User: How does this starting antibody Fv sit on its target, an SRCR domain of human scavenger receptor cysteine-rich type 1 protein M160?

Target: IRVRGGDTECSGRVEIWHAGSWGTVCDDSWDLAEAEVVCQQLGCGSALAALRDASFGQGTGTIWLDDMRCKGNESFLWDCHAKPWGQSDCGHKEDAGVRCS

Starting design: VH: QVQLVESGGGVVRPGRSLRLSCAASGFTLIKYWMNWVRQAPGKGLEWVAYIGMKQGITYYRDSVKGRFTISRDDSKNTLYLQMNSLRTEDTAVYYCARLTQFVIGKKMAEPTEDVWGLGTTVTVSS VL: DIVMTQSPLSLSVTPGEPASISCRSSQSLLVIEHFSLLDWYLQKPGHSPQLLIYLGSNRASGVPDRFSGSGSGTEYTLKISRVEAEDVGVYYCMQQYKNPPTFGQGTKLEIK

Reply: Every structure here, like every gain, loss or tie, is computed rather than measured. Numbering runs sequentially along each chain.

Heavy-chain Phe102 and Ile104 in CDR-H3 pair their backbones with the target strand from Leu48 to Arg52. Heavy-chain Trp33 covers target Ser46 to Leu48, while CDR-H2 meets the target's helix around Glu36 and loop around Asn73. The light chain reaches target Asp7, Leu48, Phe56 and Arg99.

User: Would light-chain V31L likely compromise the hold on the target?

Reply: Unlikely; the predicted hold tightens. In CDR-L1, valine touches target Asp7 and Phe56, whereas leucine lies against target Arg99. Its extra reach may suit the hydrocarbon part of that arginine. This becomes the running best.

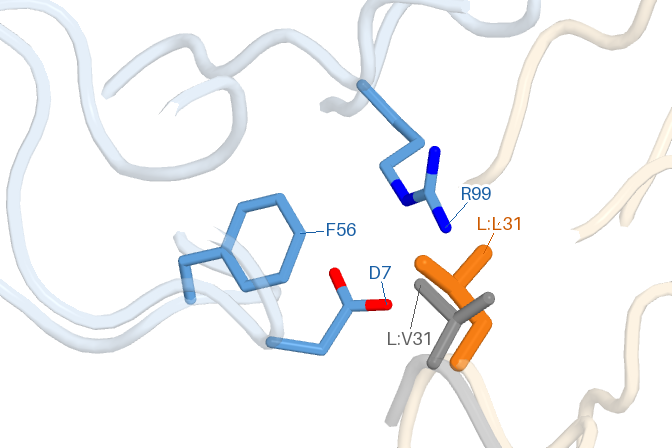
Light-chain V31L near target Asp7, Phe56 and Arg99, with the old side chain gray, the new one orange and target residues blue. In every panel, a dashed line is a polar contact in that particular model; only those that persist from model to model count as bonds in the text.

User: Is light-chain I32L an improvement or a regression over the running best?

Reply: Neither; it is predicted to bind on par. Both isomers rest against target Ser55 and Phe56, so branching seems unimportant here. Isoleucine stays.

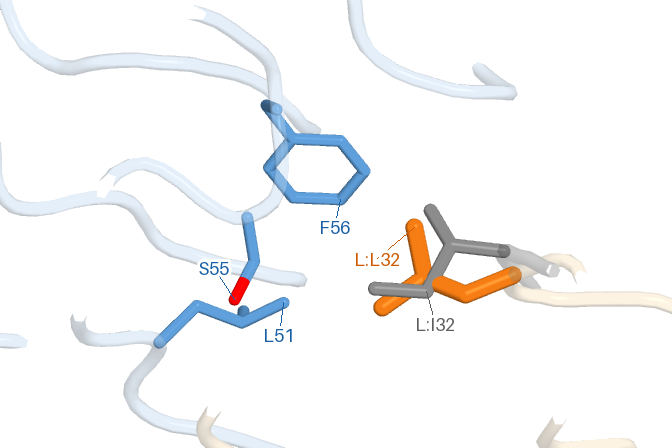
Light-chain I32L beside target Leu51, Ser55 and Phe56.

User: How does heavy-chain W33Y/F102W alter recognition of the target?

Reply: Predicted recognition is unchanged, and neither substitution is kept. Heavy-chain Tyr33 retains target Leu48 but gives up Ser46 and Ser101. Heavy-chain Trp102 preserves the backbone pairing and adds target Ala49. The changes may offset each other, or each may matter little.

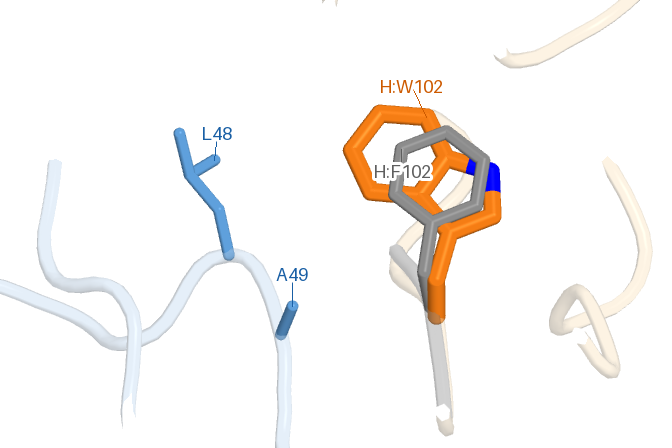
Heavy-chain F102W with target Leu48 and Ala49.

User: Does heavy-chain K106N with light-chain L31D/Y97R make a better binder than the running best?

Reply: No, it is predicted to be far poorer. Beforehand, heavy-chain Lys106 hydrogen-bonds through its backbone to target Asp53, light-chain Leu31 touches target Arg99, and light-chain Tyr97 bonds to target Asp7 and Arg99. The variant cannot be placed reliably, so its contacts cannot show which substitution is responsible.

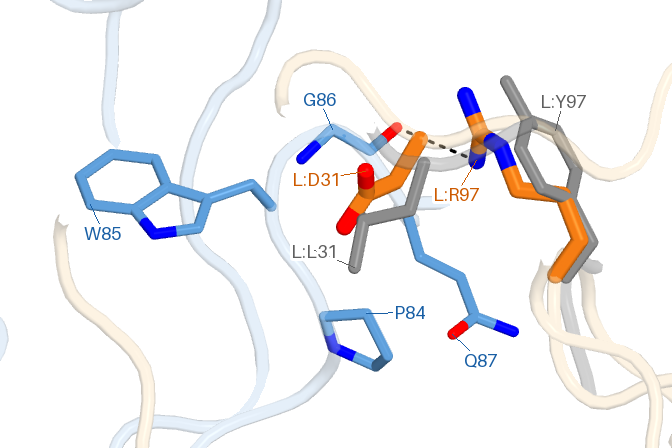
Light-chain L31D/Y97R, with the old binder overlaid on the new pose, near target Pro84, Trp85, Gly86 and Gln87.

User: Would heavy-chain Q101V loosen the hold?

Reply: Unlikely; the modelled hold stays the same. Glutamine in this CDR-H3 position touches target Leu32 and hydrogen-bonds to the backbone of target Ala47. Valine cannot make that bond but adds nonpolar contact with target Leu48, perhaps an even trade. Glutamine stays.

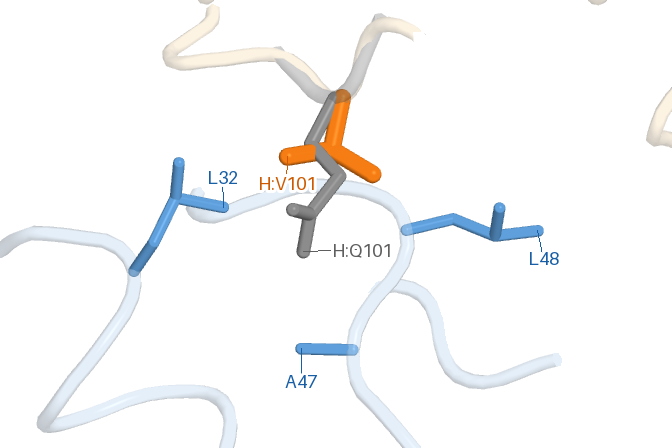
Heavy-chain Q101V among target Leu32, Ala47 and Leu48.

User: Is light-chain Q96M/N99Y a step forward or back?

Reply: Neither; computed binding is level, and the pair is set aside. In CDR-L3, methionine meets target Leu48 as glutamine does. Asparagine only grazes target Ser101 and tyrosine finds no lasting partner, so little changes.

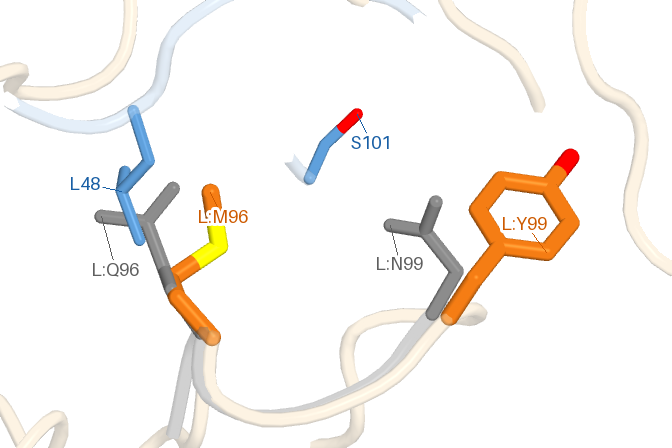
Light-chain Q96M/N99Y near target Leu48 and Ser101.

User: What does heavy-chain W33F with light-chain L31Y do to recognition?

Reply: Predicted recognition worsens greatly. Heavy-chain Phe33 keeps target Ser46 but loses Leu48 and Ser101. Light-chain Tyr31 keeps target Arg99, adds Phe56 and hydrogen-bonds to Ser11. Fitting that larger ring may disturb the interface, where heavy-chain Tyr50 and Lys106 lose hydrogen bonds, but this trial does not separate the substitutions.

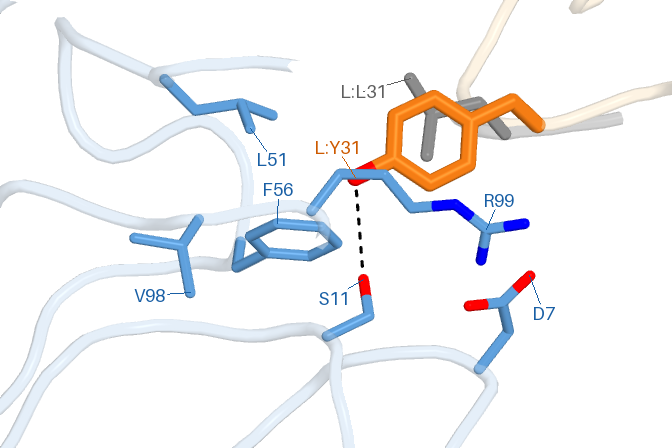
Light-chain L31Y with target Ser11, Phe56 and Arg99.

User: Is the heavy-chain Q101F version a better binder?

Reply: No, it is predicted to be poorer. The ring spreads over target Asp31, Leu32 and Ala47 to Ala50, but glutamine's hydrogen bond disappears and heavy-chain Trp33 loses contacts. Since valine forgoes the same bond harmlessly, crowding is the likelier cause.

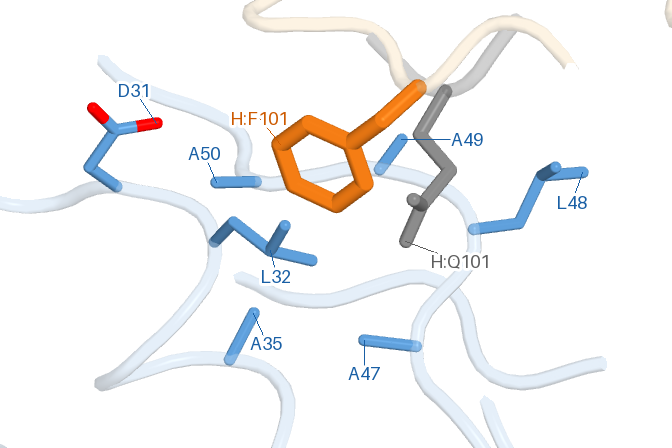
Heavy-chain Q101F among target Asp31, Leu32 and Ala47 to Ala50.

User: Would heavy-chain G52H/F102D/I104V compromise the hold?

Reply: Yes, the predicted hold weakens severely. Heavy-chain His52 gains a hydrogen bond to target Glu36, which glycine hardly reaches. The CDR-H3 backbone pairing survives, but heavy-chain Asp102 and Val104 lose their packing against target Leu48 and Leu51, respectively. Losing nonpolar cover while placing a charge beside the strand could be costly, though histidine may contribute too.

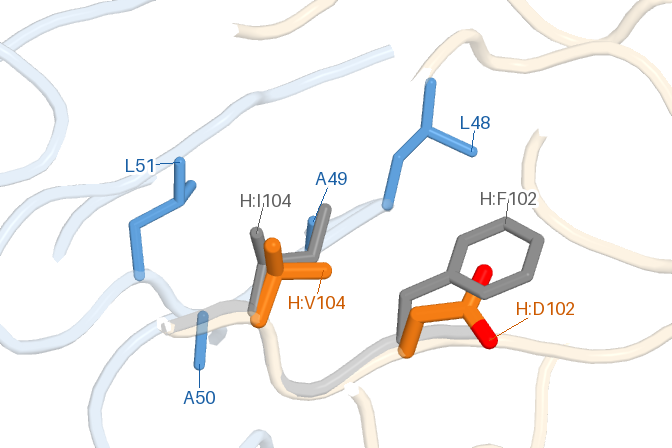
Heavy-chain F102D/I104V along target Leu48 to Leu51.

User: Is heavy-chain Q101I with light-chain L30N/I32Y an improvement or a regression?

Reply: A large predicted regression. Heavy-chain Ile101 trades the bond to target Ala47 for contact with Leu48, much as valine does. Light-chain position 30 stays marginal to target Asp7, while light-chain Tyr32 keeps target Ser55 but loses Phe56. That loss may matter, although no substitution is isolated.

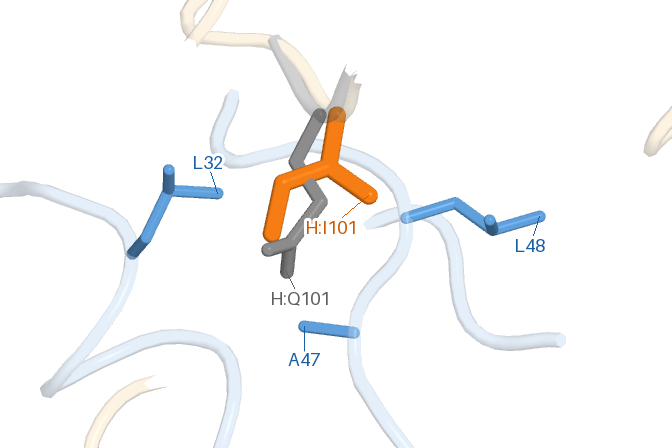
Heavy-chain Q101I beside target Leu32, Ala47 and Leu48.

User: How does heavy-chain K54F/I57V alter recognition?

Reply: Predicted recognition improves, making this the running best. In CDR-H2, lysine touches target Gln40, whereas phenylalanine lies on target Gly72 and Asn73. Valine keeps target Gly45 but releases Gln40, which heavy-chain Gln55 picks up. A flat ring plausibly suits the exposed backbone around a glycine, but the credit belongs to the pair.

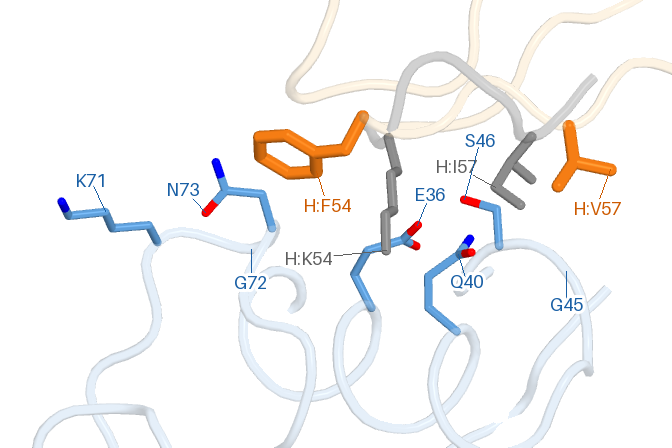
Heavy-chain K54F/I57V with target Gln40, Gly45, Gly72 and Asn73.

User: Does heavy-chain Q55L/V57Y/G105K bind better than the running best?

Reply: No, they are predicted to be on par. Leucine and tyrosine retain the contacts with target Gln40 and Gly45. Lysine reaches target Arg52, which glycine only skims, but repulsion between like charges may cancel any benefit. None is carried forward.

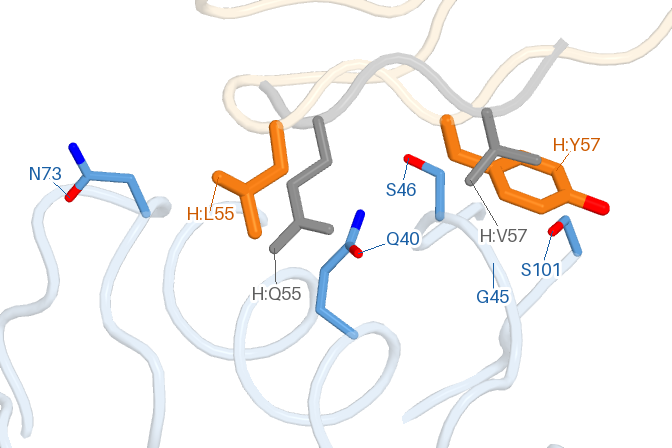
Heavy-chain Q55L/V57Y near target Gln40, Gly45 and Asn73.

User: Would heavy-chain Q55N weaken the hold?

Reply: Unlikely; the expected hold is the same. The shorter amide nearly lets go of target Gln40, suggesting that this contact contributes little. The running best stands.

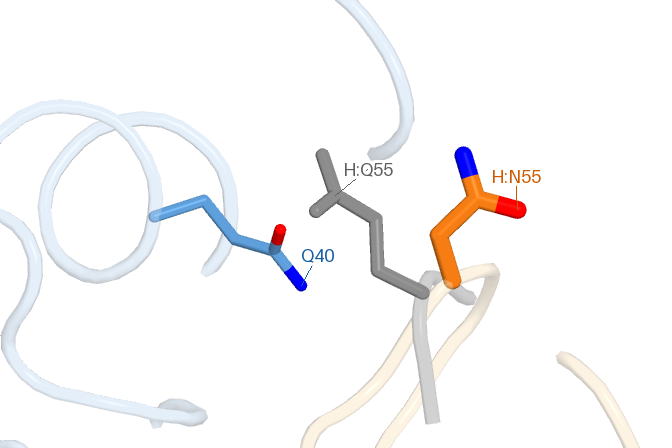
Heavy-chain Q55N beside target Gln40.

User: Is heavy-chain W33S a gain or a loss?

Reply: Neither; modelled binding is comparable. Serine keeps the hydrogen bond to target Ser46 while shedding tryptophan's broad packing, including that on target Ala47, Leu48 and Ser101. The large CDR-H1 ring seems less essential than it looks, though it remains in the running best.

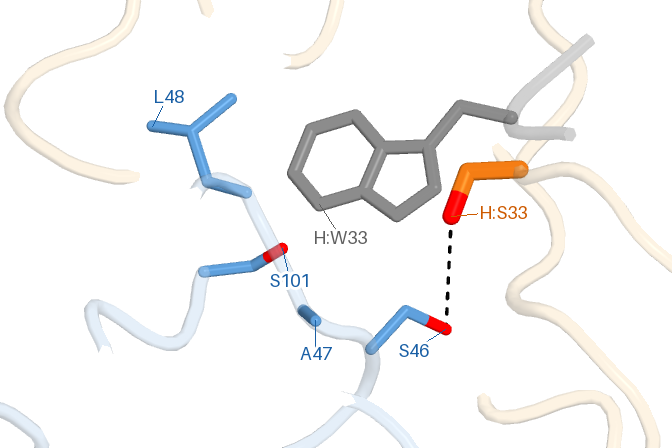
Heavy-chain W33S with target Ser46, Ala47, Leu48 and Ser101.

User: How does heavy-chain Q55N/F102Y affect recognition?

Reply: Computed recognition is unchanged, so neither is adopted. Asparagine again withdraws from target Gln40. Tyrosine maintains the strand pairing and contact with target Leu48 and adds Ala49, while heavy-chain Trp33 loses some contacts. Different aromatic rings appear acceptable beside this strand.

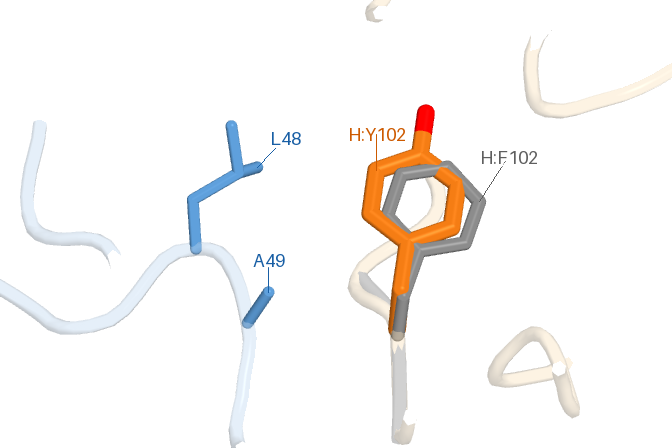
Heavy-chain F102Y against target Leu48 and Ala49.

User: Is heavy-chain Q55K/T100P with light-chain H34P a better binder?

Reply: Yes, it is predicted to be slightly better, and it becomes the running best. Lysine touches target Gln40 as glutamine does, heavy-chain position 100 still only brushes target Leu48, and light-chain position 34 has no stable target contact either way. The contacts do not explain the gain; the prolines might stiffen their loops.

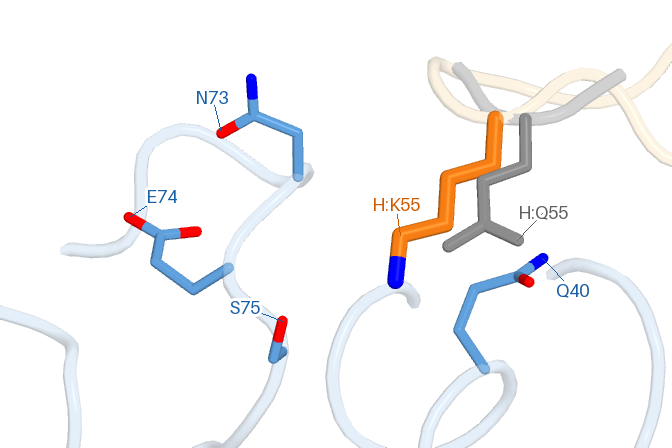
Heavy-chain Q55K near target Gln40, Asn73, Glu74 and Ser75.

User: Would heavy-chain M53K/G105Y compromise the hold?

Reply: Yes, the predicted hold slips slightly. Lysine forms a salt bridge with target Glu36 but loses methionine's contact with target Leu32. Tyrosine settles on target Arg52 as heavy-chain Val103 leaves it. The salt bridge may not repay the lost packing, though either substitution could be responsible.

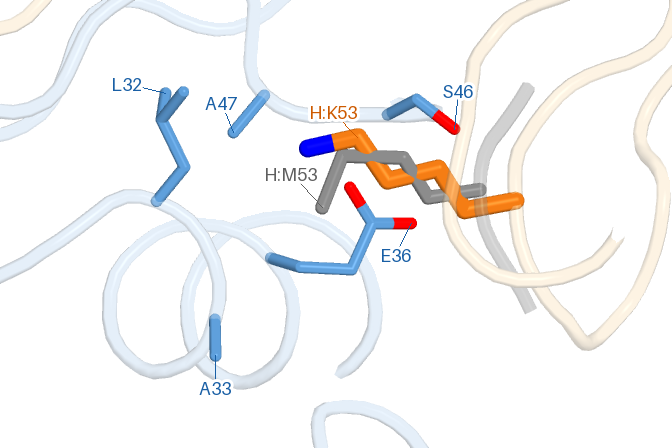
Heavy-chain M53K beside target Leu32, Glu36 and Ser46.

User: Is heavy-chain W33L/K106H an improvement or a regression?

Reply: Neither; predicted binding is similar, and the running best stands. Leucine only skims the surface that tryptophan covers, again suggesting a tolerant position. Histidine preserves lysine's contacts with target Asp53, including a backbone hydrogen bond that needs no particular side chain.

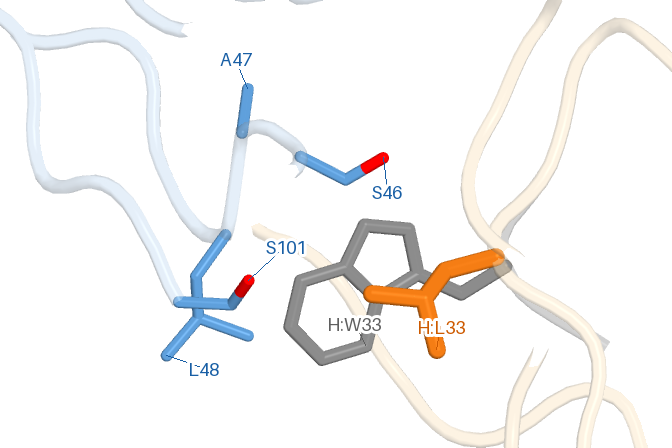
Heavy-chain W33L near target Ser46, Ala47, Leu48 and Ser101.

User: How does heavy-chain F54L/V103Q change recognition?

Reply: Predicted recognition stays level, and neither is kept. Leucine holds target Gly72 but loses Lys71 and Asn73, while glutamine meets target Asp31 in place of valine's Arg52. A smaller nonpolar side chain may suffice at the loop, unless glutamine compensates.

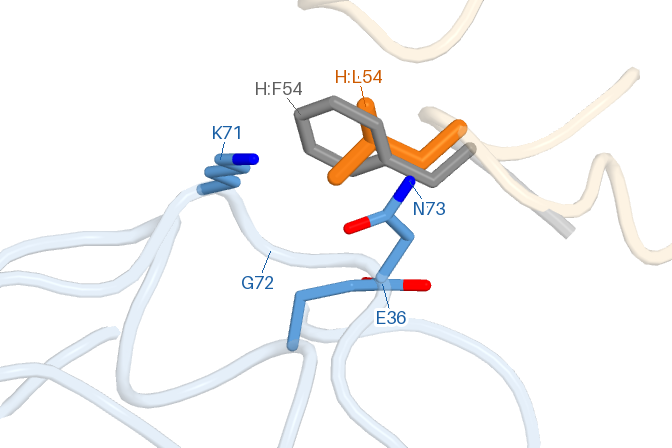
Heavy-chain F54L with target Lys71, Gly72 and Asn73.

User: Which design is best overall?

Reply: The one carrying heavy-chain K54F/Q55K/I57V/T100P and light-chain V31L/H34P. It is predicted to bind far better than the start, with a confidently modelled interface.

Final design: VH: QVQLVESGGGVVRPGRSLRLSCAASGFTLIKYWMNWVRQAPGKGLEWVAYIGMFKGVTYYRDSVKGRFTISRDDSKNTLYLQMNSLRTEDTAVYYCARLPQFVIGKKMAEPTEDVWGLGTTVTVSS VL: DIVMTQSPLSLSVTPGEPASISCRSSQSLLLIEPFSLLDWYLQKPGHSPQLLIYLGSNRASGVPDRFSGSGSGTEYTLKISRVEAEDVGVYYCMQQYKNPPTFGQGTKLEIK

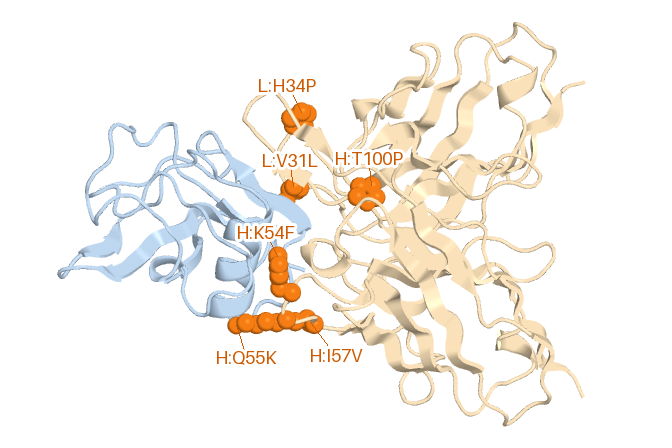
The final complex, with the target pale blue, the binder pale orange and side chains that differ from the start as orange spheres.

User: What does this target want from a binder?

Reply: The predictions favor CDR-H3 backbone pairing with target Leu48 to Arg52, supported by an aromatic residue at heavy-chain 102 and isoleucine at heavy-chain 104. Pairing alone appears insufficient, since it survives in a much poorer variant. Heavy-chain 101 accepts glutamine or valine.

On one flank, they favor leucine at light-chain 31 against target Arg99, the only gain traced to a single substitution, and isoleucine or leucine at light-chain 32 against target Phe56. Light-chain Tyr97 supplies hydrogen bonds nearby. On the other, they favor heavy-chain Met53 on the target helix and phenylalanine or leucine at heavy-chain 54 over target Gly72, alongside heavy-chain Val57. Heavy-chain 33 and 55 tolerate varied side chains.

They disfavor phenylalanine at heavy-chain 101. With less certainty, because these come in combinations, they also disfavor aspartate at heavy-chain 102, tyrosine at light-chain 31 or 32, and charged replacements at light-chain 31 and 97. Extra contacts, even a salt bridge, do not by themselves mean stronger predicted binding.